# Nanobody recognition of a Porphyromonadaceae FHA domain protein

The starting design is a nanobody that sits with all three CDR loops against the strands and loops of its target, an FHA domain protein from Porphyromonadaceae. No binder here has been made or tested; all structures and outcomes are computed.

Target sequence: MKKIFCPKCDTAIPLTRERIEELRAEGGDRLSLICPSCTHQLNLRLRQPSGKGEKKAPRQPVGHLVVVENVFGYKQLFPLYLGLNGIGRRNKDTQTDIPIITSDPSMDRHHAIIKVTEGRTGKLRFALADDDSRVGTFIAGELLQPREWRYLQAGDVLTLGATSVIFSDEPLSEDLSIEES

Starting design: QVQLQESGGGLVQAGGSLRLSCTTSGFTSSIRLMSWFRQAPGEEREFVGAIIRRSGLTDYADSVEGRFTISRDNAKNTFYLQMNSLKTEDTAVYYCARPRTNLVFGRRPEDYDVWGQGTQVTVSS

A model of the two together, with the target as the first chain:
Amino acid sequence: MKKIFCPKCDTAIPLTRERIEELRAEGGDRLSLICPSCTHQLNLRLRQPSGKGEKKAPRQPVGHLVVVENVFGYKQLFPLYLGLNGIGRRNKDTQTDIPIITSDPSMDRHHAIIKVTEGRTGKLRFALADDDSRVGTFIAGELLQPREWRYLQAGDVLTLGATSVIFSDEPLSEDLSIEES
Amino acid sequence: QVQLQESGGGLVQAGGSLRLSCTTSGFTSSIRLMSWFRQAPGEEREFVGAIIRRSGLTDYADSVEGRFTISRDNAKNTFYLQMNSLKTEDTAVYYCARPRTNLVFGRRPEDYDVWGQGTQVTVSS
Repeated sequence: MKKIFCPKCDTAIPLTRERIEELRAEGGDRLSLICPSCTHQLNLRLRQPSGKGEKKAPRQPVGHLVVVENVFGYKQLFPLYLGLNGIGRRNKDTQTDIPIITSDPSMDRHHAIIKVTEGRTGKLRFALADDDSRVGTFIAGELLQPREWRYLQAGDVLTLGATSVIFSDEPLSEDLSIEES
Repeated sequence: QVQLQESGGGLVQAGGSLRLSCTTSGFTSSIRLMSWFRQAPGEEREFVGAIIRRSGLTDYADSVEGRFTISRDNAKNTFYLQMNSLKTEDTAVYYCARPRTNLVFGRRPEDYDVWGQGTQVTVSS
């Protein structure tokens, strides 16, 4: 069973393998859904498989971030992967793992990092650190200290500049993408 | 083109200390993060730790945390691995590595595209 997360409210919407296969059989690559929580209409696009057979194992998402809509940018969802996940304001000259599309002038191009590690029981641990940003990185209004790693719990609200970001430990689906406008 | 060269390896008794250096040359402004890996005979390369050059933020494997410290000297284009309280299990060839210039920074060797030649560290009992 796959899950799609509503871009408005982040409600998990389950999709069965059978439903996805019905879309393929109809020859379409698009699906419209209504979010059961906030009634937002979701338009989905079936992702094309990457070529014949994958020679390199693709990275599997292990969680996601929800960028909260504000005057500087739209709501956005980004997958998290095992290891280090760099977060910052998107810029053509700068590459980062989570390039937030925003005009927020207080978000740095390299602002924060989420580290994902596997514990002894196989459970994942997520930790946040500030990447020497100009204004700092906050969890629930508390400023992170230099070089501090702070563990995250699902639903934690992070602040990067004037932009709020919500952490989720549930992975995004790899089979579908949400089309915006 | 970036080139990496490790140095400082050698033989040390258990409980001892050793400092490795990773000297960088070429297009060093492209190095945002530097990682240390190690490889014991017959094993896969194992992540040891990483440092983000600008912030000094570090990350360590559980097996070395508290014993190993990564630092850098940006003026010398050099990264360091200080290894304390060494154990025989730390015996390996140690490598520094730069991640791919694409978007992913990880603890997996396949996330890295530039490697040094390696330096041998041998910890005797």

Numbering is sequential along each chain, and residues are the binder's unless labelled as the target's. In CDR1, R32 lies against target H110. CDR2 covers target I113, A129 and W149 and hydrogen-bonds to target D131 and D132. CDR3 meets target R59, L84 and D97.

## The three CDR loops

The first design changes N to G at position 102, L to N at 103 and F to S at 105, all in CDR3. N102 grazes target Q95, L103 grazes target D97, and F105 rests on target L84, with backbone hydrogen bonds to target L84 and D97. Per the model, these mutations probably enhance recognition, and the design becomes the running best. G102 bonds through its backbone to target Q95, while S105 hydrogen-bonds to target R59, L84 and D97. A small hydroxyl side chain may suit this polar patch, though no mutation is isolated.

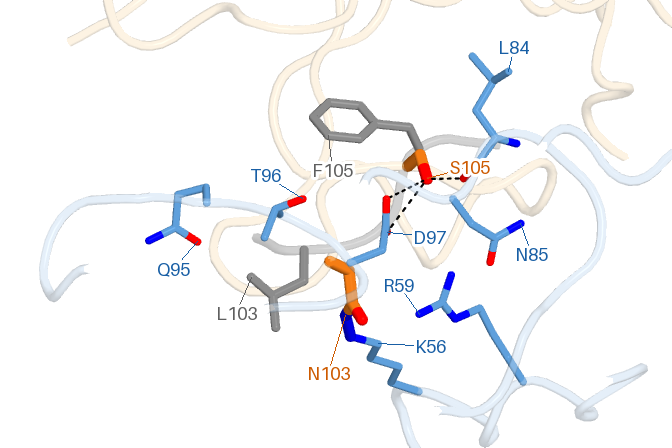
F to S at 105 and L to N at 103 near target R59, L84 and D97, with old side chains gray, new ones orange and target residues blue. These views use one predicted model apiece and draw its polar contacts as dashes; the text follows the consensus of the predictions, so the two can differ.

Next come S to T at position 55 in CDR2 and R to Y at 107 in CDR3. S55 hydrogen-bonds to target D131 and R147, and R107 contacts target G83. Predicted affinity falls far below the running best. T55 loses the bond to target D131, while Y107 gains one to the backbone of target L84. Crowding by the branched threonine or the tyrosine ring could be responsible.

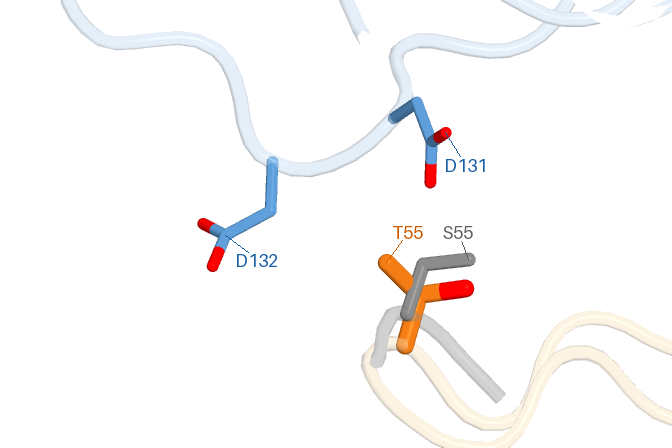
S to T at 55 beside target D131 and D132.

In CDR1, L to E at position 33 replaces a residue that only brushes target L84. The mutation is predicted to compromise affinity. E33 remains just as peripheral, but S105 loses its packing and hydrogen bond with target L84. A carboxylate may be poorly tolerated beside that nonpolar residue.

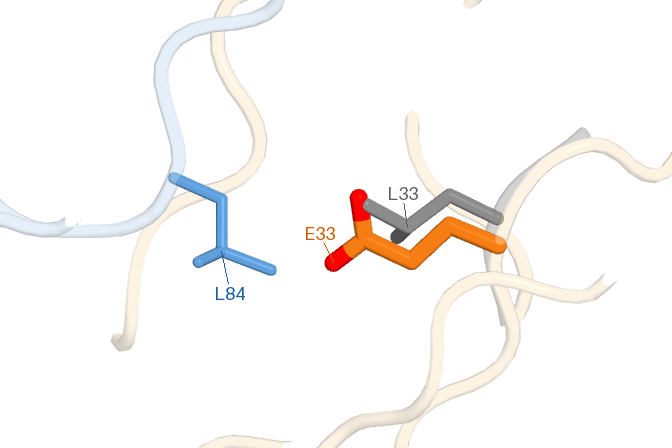
L to E at 33 near target L84.

Another design pairs S to A at position 55 with P to R at 99 in CDR3. S55 bonds to target D131 and R147, whereas P99 makes no lasting contact. The model indicates that the pair probably improves recognition, and both mutations are carried forward. A55 rests on target D131 without either bond, and R99 stays off the interface. Elsewhere, L57 gains contact with target R147, and N103 bonds to target D97. The serine hydroxyl appears dispensable, but either mutation could supply the gain.

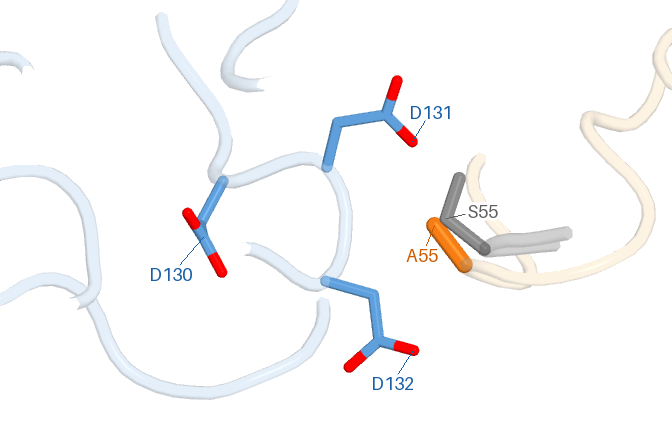
S to A at 55 beside target D130, D131 and D132.

## CDR2 and the CDR3 tip

A to R at position 55, L to N at 57 and R to Y at 107 arrive together. A55 touches target D131, L57 nestles among target I113, A129, R147 and W149, and R107 skims target G83 and T117. Computed affinity decreases sharply relative to the running best. The binder cannot be placed reliably, so its contacts are unknown. A polar amide on a largely nonpolar patch is one plausible cause.

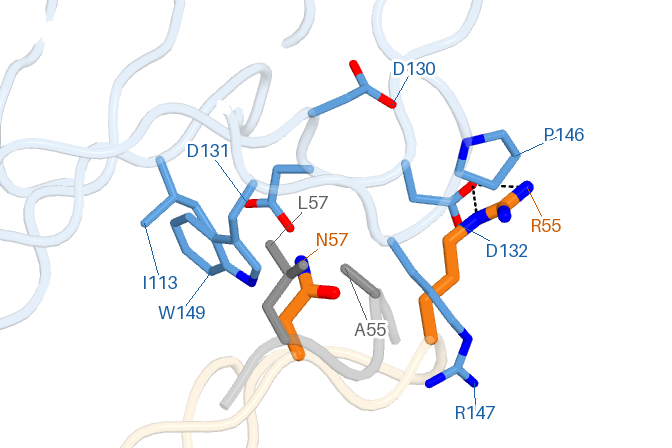
L to N at 57 and A to R at 55, with target I113, D131, R147 and W149.

The next mutations are A to Y at position 55 and V to S at 104. A55 contacts target D131, while V104 leans on target L84 and bonds through its backbone to target D97. Together they severely compromise predicted affinity. Y55 spreads onto target D132 and R147, S104 trades target L84 for a hydrogen bond to target R59, and N103 loses target T96 and D97. The added contacts apparently cannot offset a loosened CDR3 tip.

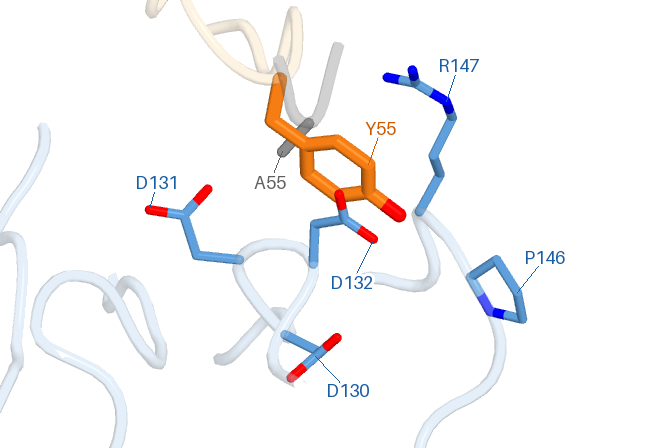
A to Y at 55 near target D131, D132 and R147.

D to Y at position 59 in CDR2 accompanies V to R at 104. Both original residues touch target L84, and D59 also meets target K115. Per the model, recognition is probably greatly impaired. Y59 extends to target G83 and T117, and R104 forms a salt bridge with target D97 but approaches target R59. Repulsion between the arginines may contribute, as may the lost contact between L57 and target I113.

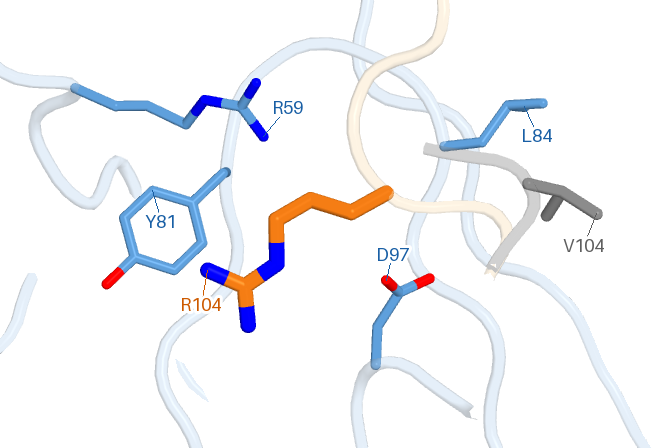
V to R at 104 near target R59, Y81, L84 and D97, with the old binder overlaid on the new pose.

A further design makes V to L at position 104 and S to T at 105. V104 lies against target L84, and both residues hydrogen-bond to target D97. Modelled affinity decreases relative to the running best. L104 reaches target I113, which L57 now leaves, and T105 adds contacts with target R59, Y81 and L84. These mostly richer contacts do not explain the decline.

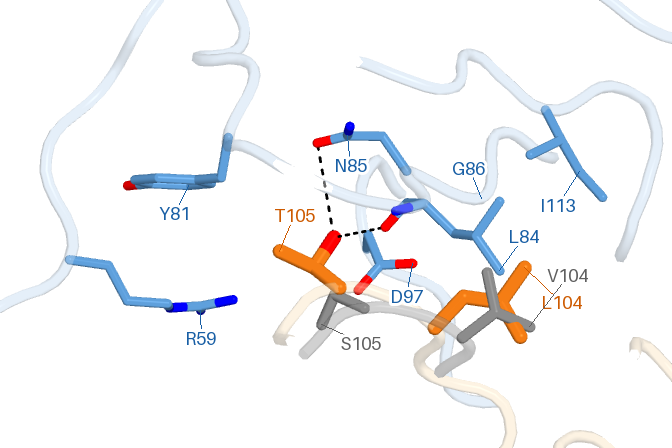
S to T at 105 and V to L at 104 among target R59, Y81, L84, D97 and I113.

## The surface around target I113

L to V at position 57 shortens the side chain that spans target I113, A129, R147 and W149. The mutation is expected to cost a great deal of affinity. V57 retains target I113 and W149 but no longer reaches target A129 or R147. Since valine is also nonpolar, this lone change suggests that the site needs leucine's reach and shape.

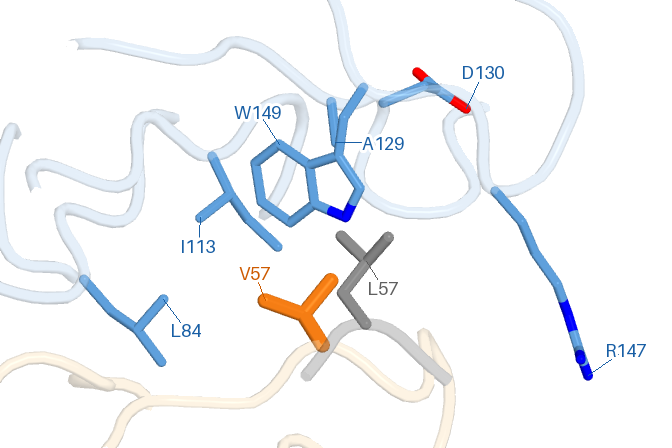
L to V at 57 against target I113, A129, R147 and W149.

I to Q at position 52 in CDR2 is combined with G to N at 102. I52 sits on target L84 and I113, and G102 lightly touches target Q95, T96 and H110. According to the model, recognition probably suffers heavily. No dependable binding orientation emerges. Glutamine may be too polar for its nonpolar neighbours, or CDR3 may need glycine's flexibility.

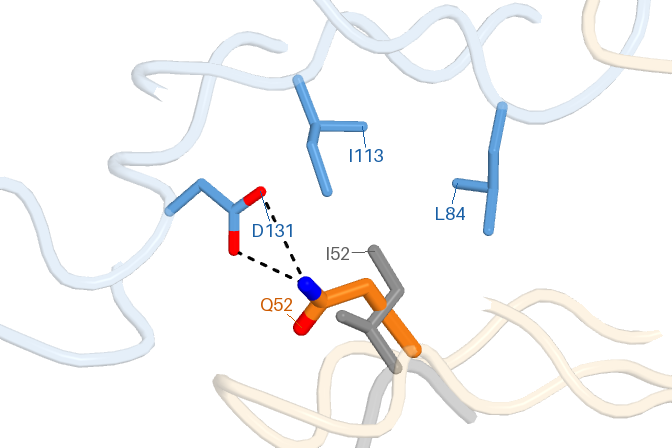
I to Q at 52 with target L84, I113 and D131.

The following design changes R to L at position 32 and L to F at 57. R32 contacts target H110 and forms a salt bridge with target D131, while L57 fills the patch between target I113 and W149. Predicted affinity drops below the running best. The pose shifts, with L32 touching target Q95 instead and F57 adding target D130 to leucine's contacts. Loss of the R32 salt bridge or the bulk of the ring could account for this.

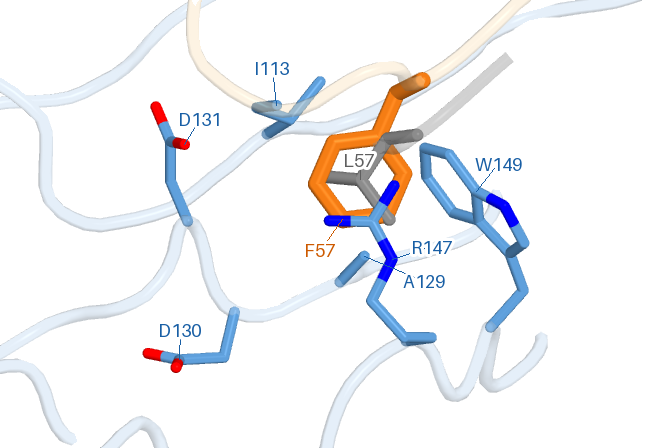
L to F at 57 against target I113, A129, D130, R147 and W149.

## CDR1 and the flank of target L84

L to D at position 33 comes with V to A at 104. L33 grazes target L84, and V104 presses against it. The mutations strongly reduce computed affinity. D33 makes no stable contact and A104 keeps valine's partners, but R32 loses target H110 and D131, and I52 loses target I113. As with glutamate, an acid at position 33 may unsettle nearby contacts, although alanine could share responsibility.

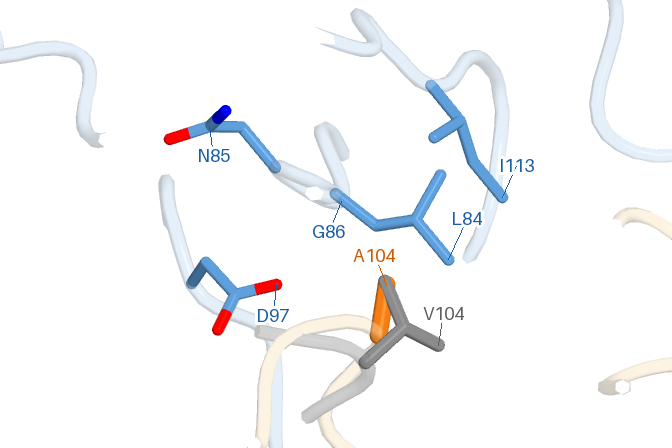
V to A at 104 near target L84, D97 and I113.

V to R at position 104 is then made alone, replacing the valine on target L84. Per the model, it probably weakens recognition greatly. R104 leaves target L84 for target R59 and Y81, and N103 loses its bond to target D97. Arginine thus suffices for a large loss without the mutation at position 59, likely because a long, charged chain cannot take valine's compact nonpolar seat.

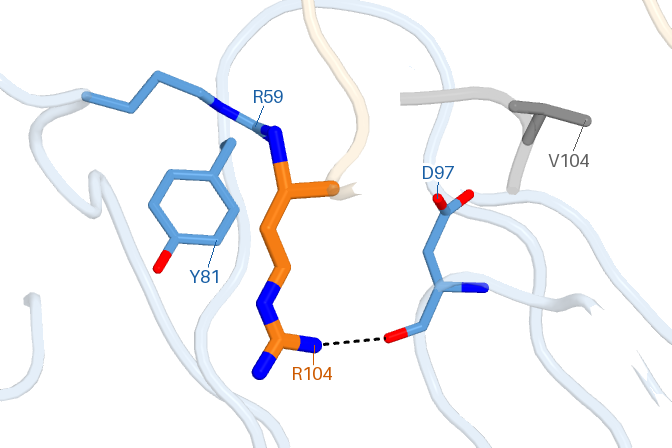
V to R at 104 near target R59, Y81 and D97, with the old binder overlaid on the new pose.

M to I at position 34 alters a CDR1 residue with no persistent target contact. Predicted affinity increases, and this design becomes the running best. I34 also stays off the target, but R32 gains a hydrogen bond to target H110, and R108 moves near the like-charged target K56. The benefit is presumably indirect, perhaps through better support of CDR1.

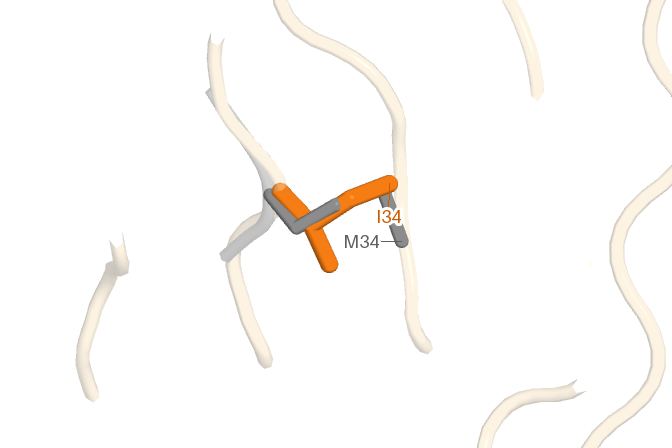
M to I at 34, with no target residue close enough to draw.

## Around target D131 and D132

R to H at position 54 in CDR2 is paired with L to K at 57. R54 bonds to the backbone of target D131 and D132 and forms a salt bridge with the latter, while L57 occupies its patch beside target R147. The pair is predicted to compromise affinity severely. The model finds no convincing placement for the binder. Histidine probably lacks arginine's reach and charge, and lysine would bring a charge onto nonpolar surface next to target R147.

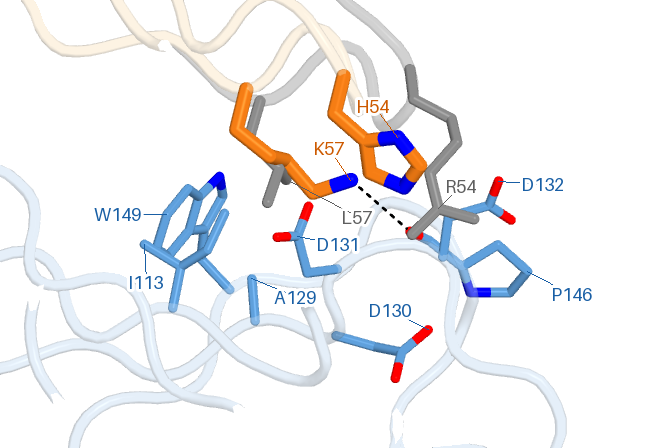
L to K at 57 and R to H at 54, with target I113, A129, D131, D132 and W149.

R to K at position 32 is joined by E to D at 110 in CDR3. R32 engages target H110 and D131, and E110 brushes target K56. In the model, recognition probably deteriorates sharply. Neither new residue holds a target contact, and R54 loses its salt bridge with target D132. Both charges are conserved, which suggests that geometry matters, most plausibly that of arginine's guanidinium group.

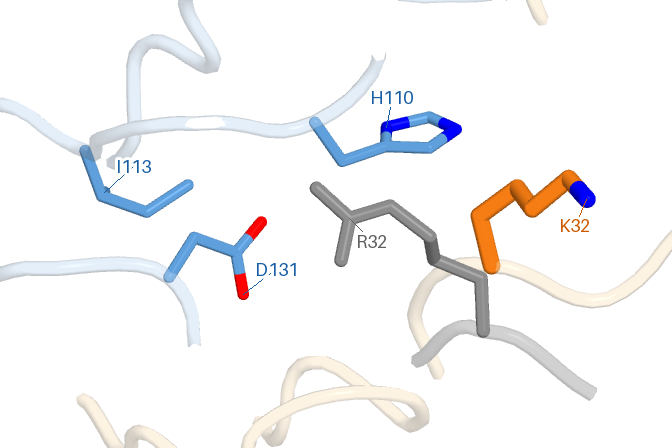
R to K at 32 near target H110, I113 and D131.

Another design changes L to I at position 57 and T to N at 101 in CDR3. L57 contacts target I113, A129, R147 and W149, and T101 rests on target Q95. Expected affinity falls far below the running best. N101 adds a hydrogen bond to target Q95, but I57 loses target A129 and R147, just as valine does. The parallel suggests that branching next to the backbone fits poorly at position 57.

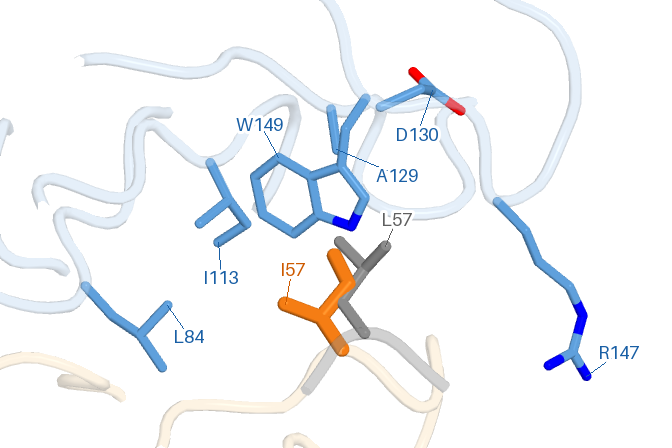
L to I at 57 against target I113, A129, R147 and W149.

## The whole interface

The best design overall carries M to I at position 34, S to A at 55, P to R at 99, N to G at 102, L to N at 103 and F to S at 105. It is predicted to bind far better than the start, with a confidently modelled interface.

Final design: QVQLQESGGGLVQAGGSLRLSCTTSGFTSSIRLISWFRQAPGEEREFVGAIIRRAGLTDYADSVEGRFTISRDNAKNTFYLQMNSLKTEDTAVYYCARRRTGNVSGRRPEDYDVWGQGTQVTVSS

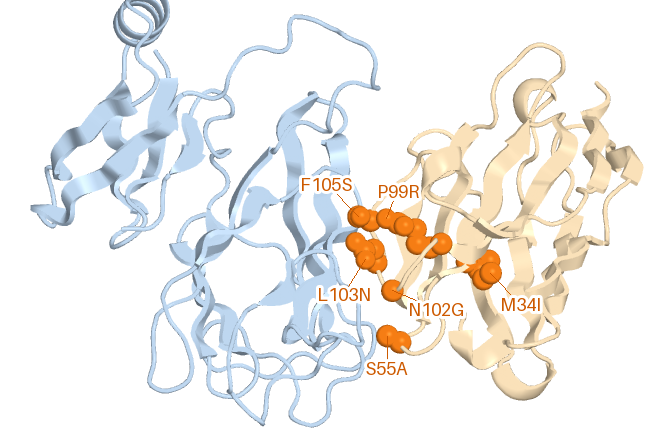
The final complex, with the target pale blue, the binder pale orange and side chains that differ from the start as orange spheres.

The predictions favor a closely fitted nonpolar centre: L57 across target I113, A129, R147 and W149, I52 on target I113, and V104 on target L84. Single mutations support leucine at 57 and valine at 104 most directly. At one edge, the predictions favor arginines at 32 and 54 facing target D131 and D132, with a small residue at 55. At the other, they favor glycine at 102 and compact polar residues at 103 and 105 that bond to target D97. These edge preferences rest on combined mutations, whereas isoleucine at 34 helps on its own.

The predictions disfavor acids at 33, polar or charged residues at 104, and polar, aromatic or β-branched replacements at 57. Extra contacts elsewhere do not appear to compensate for disturbing these positions.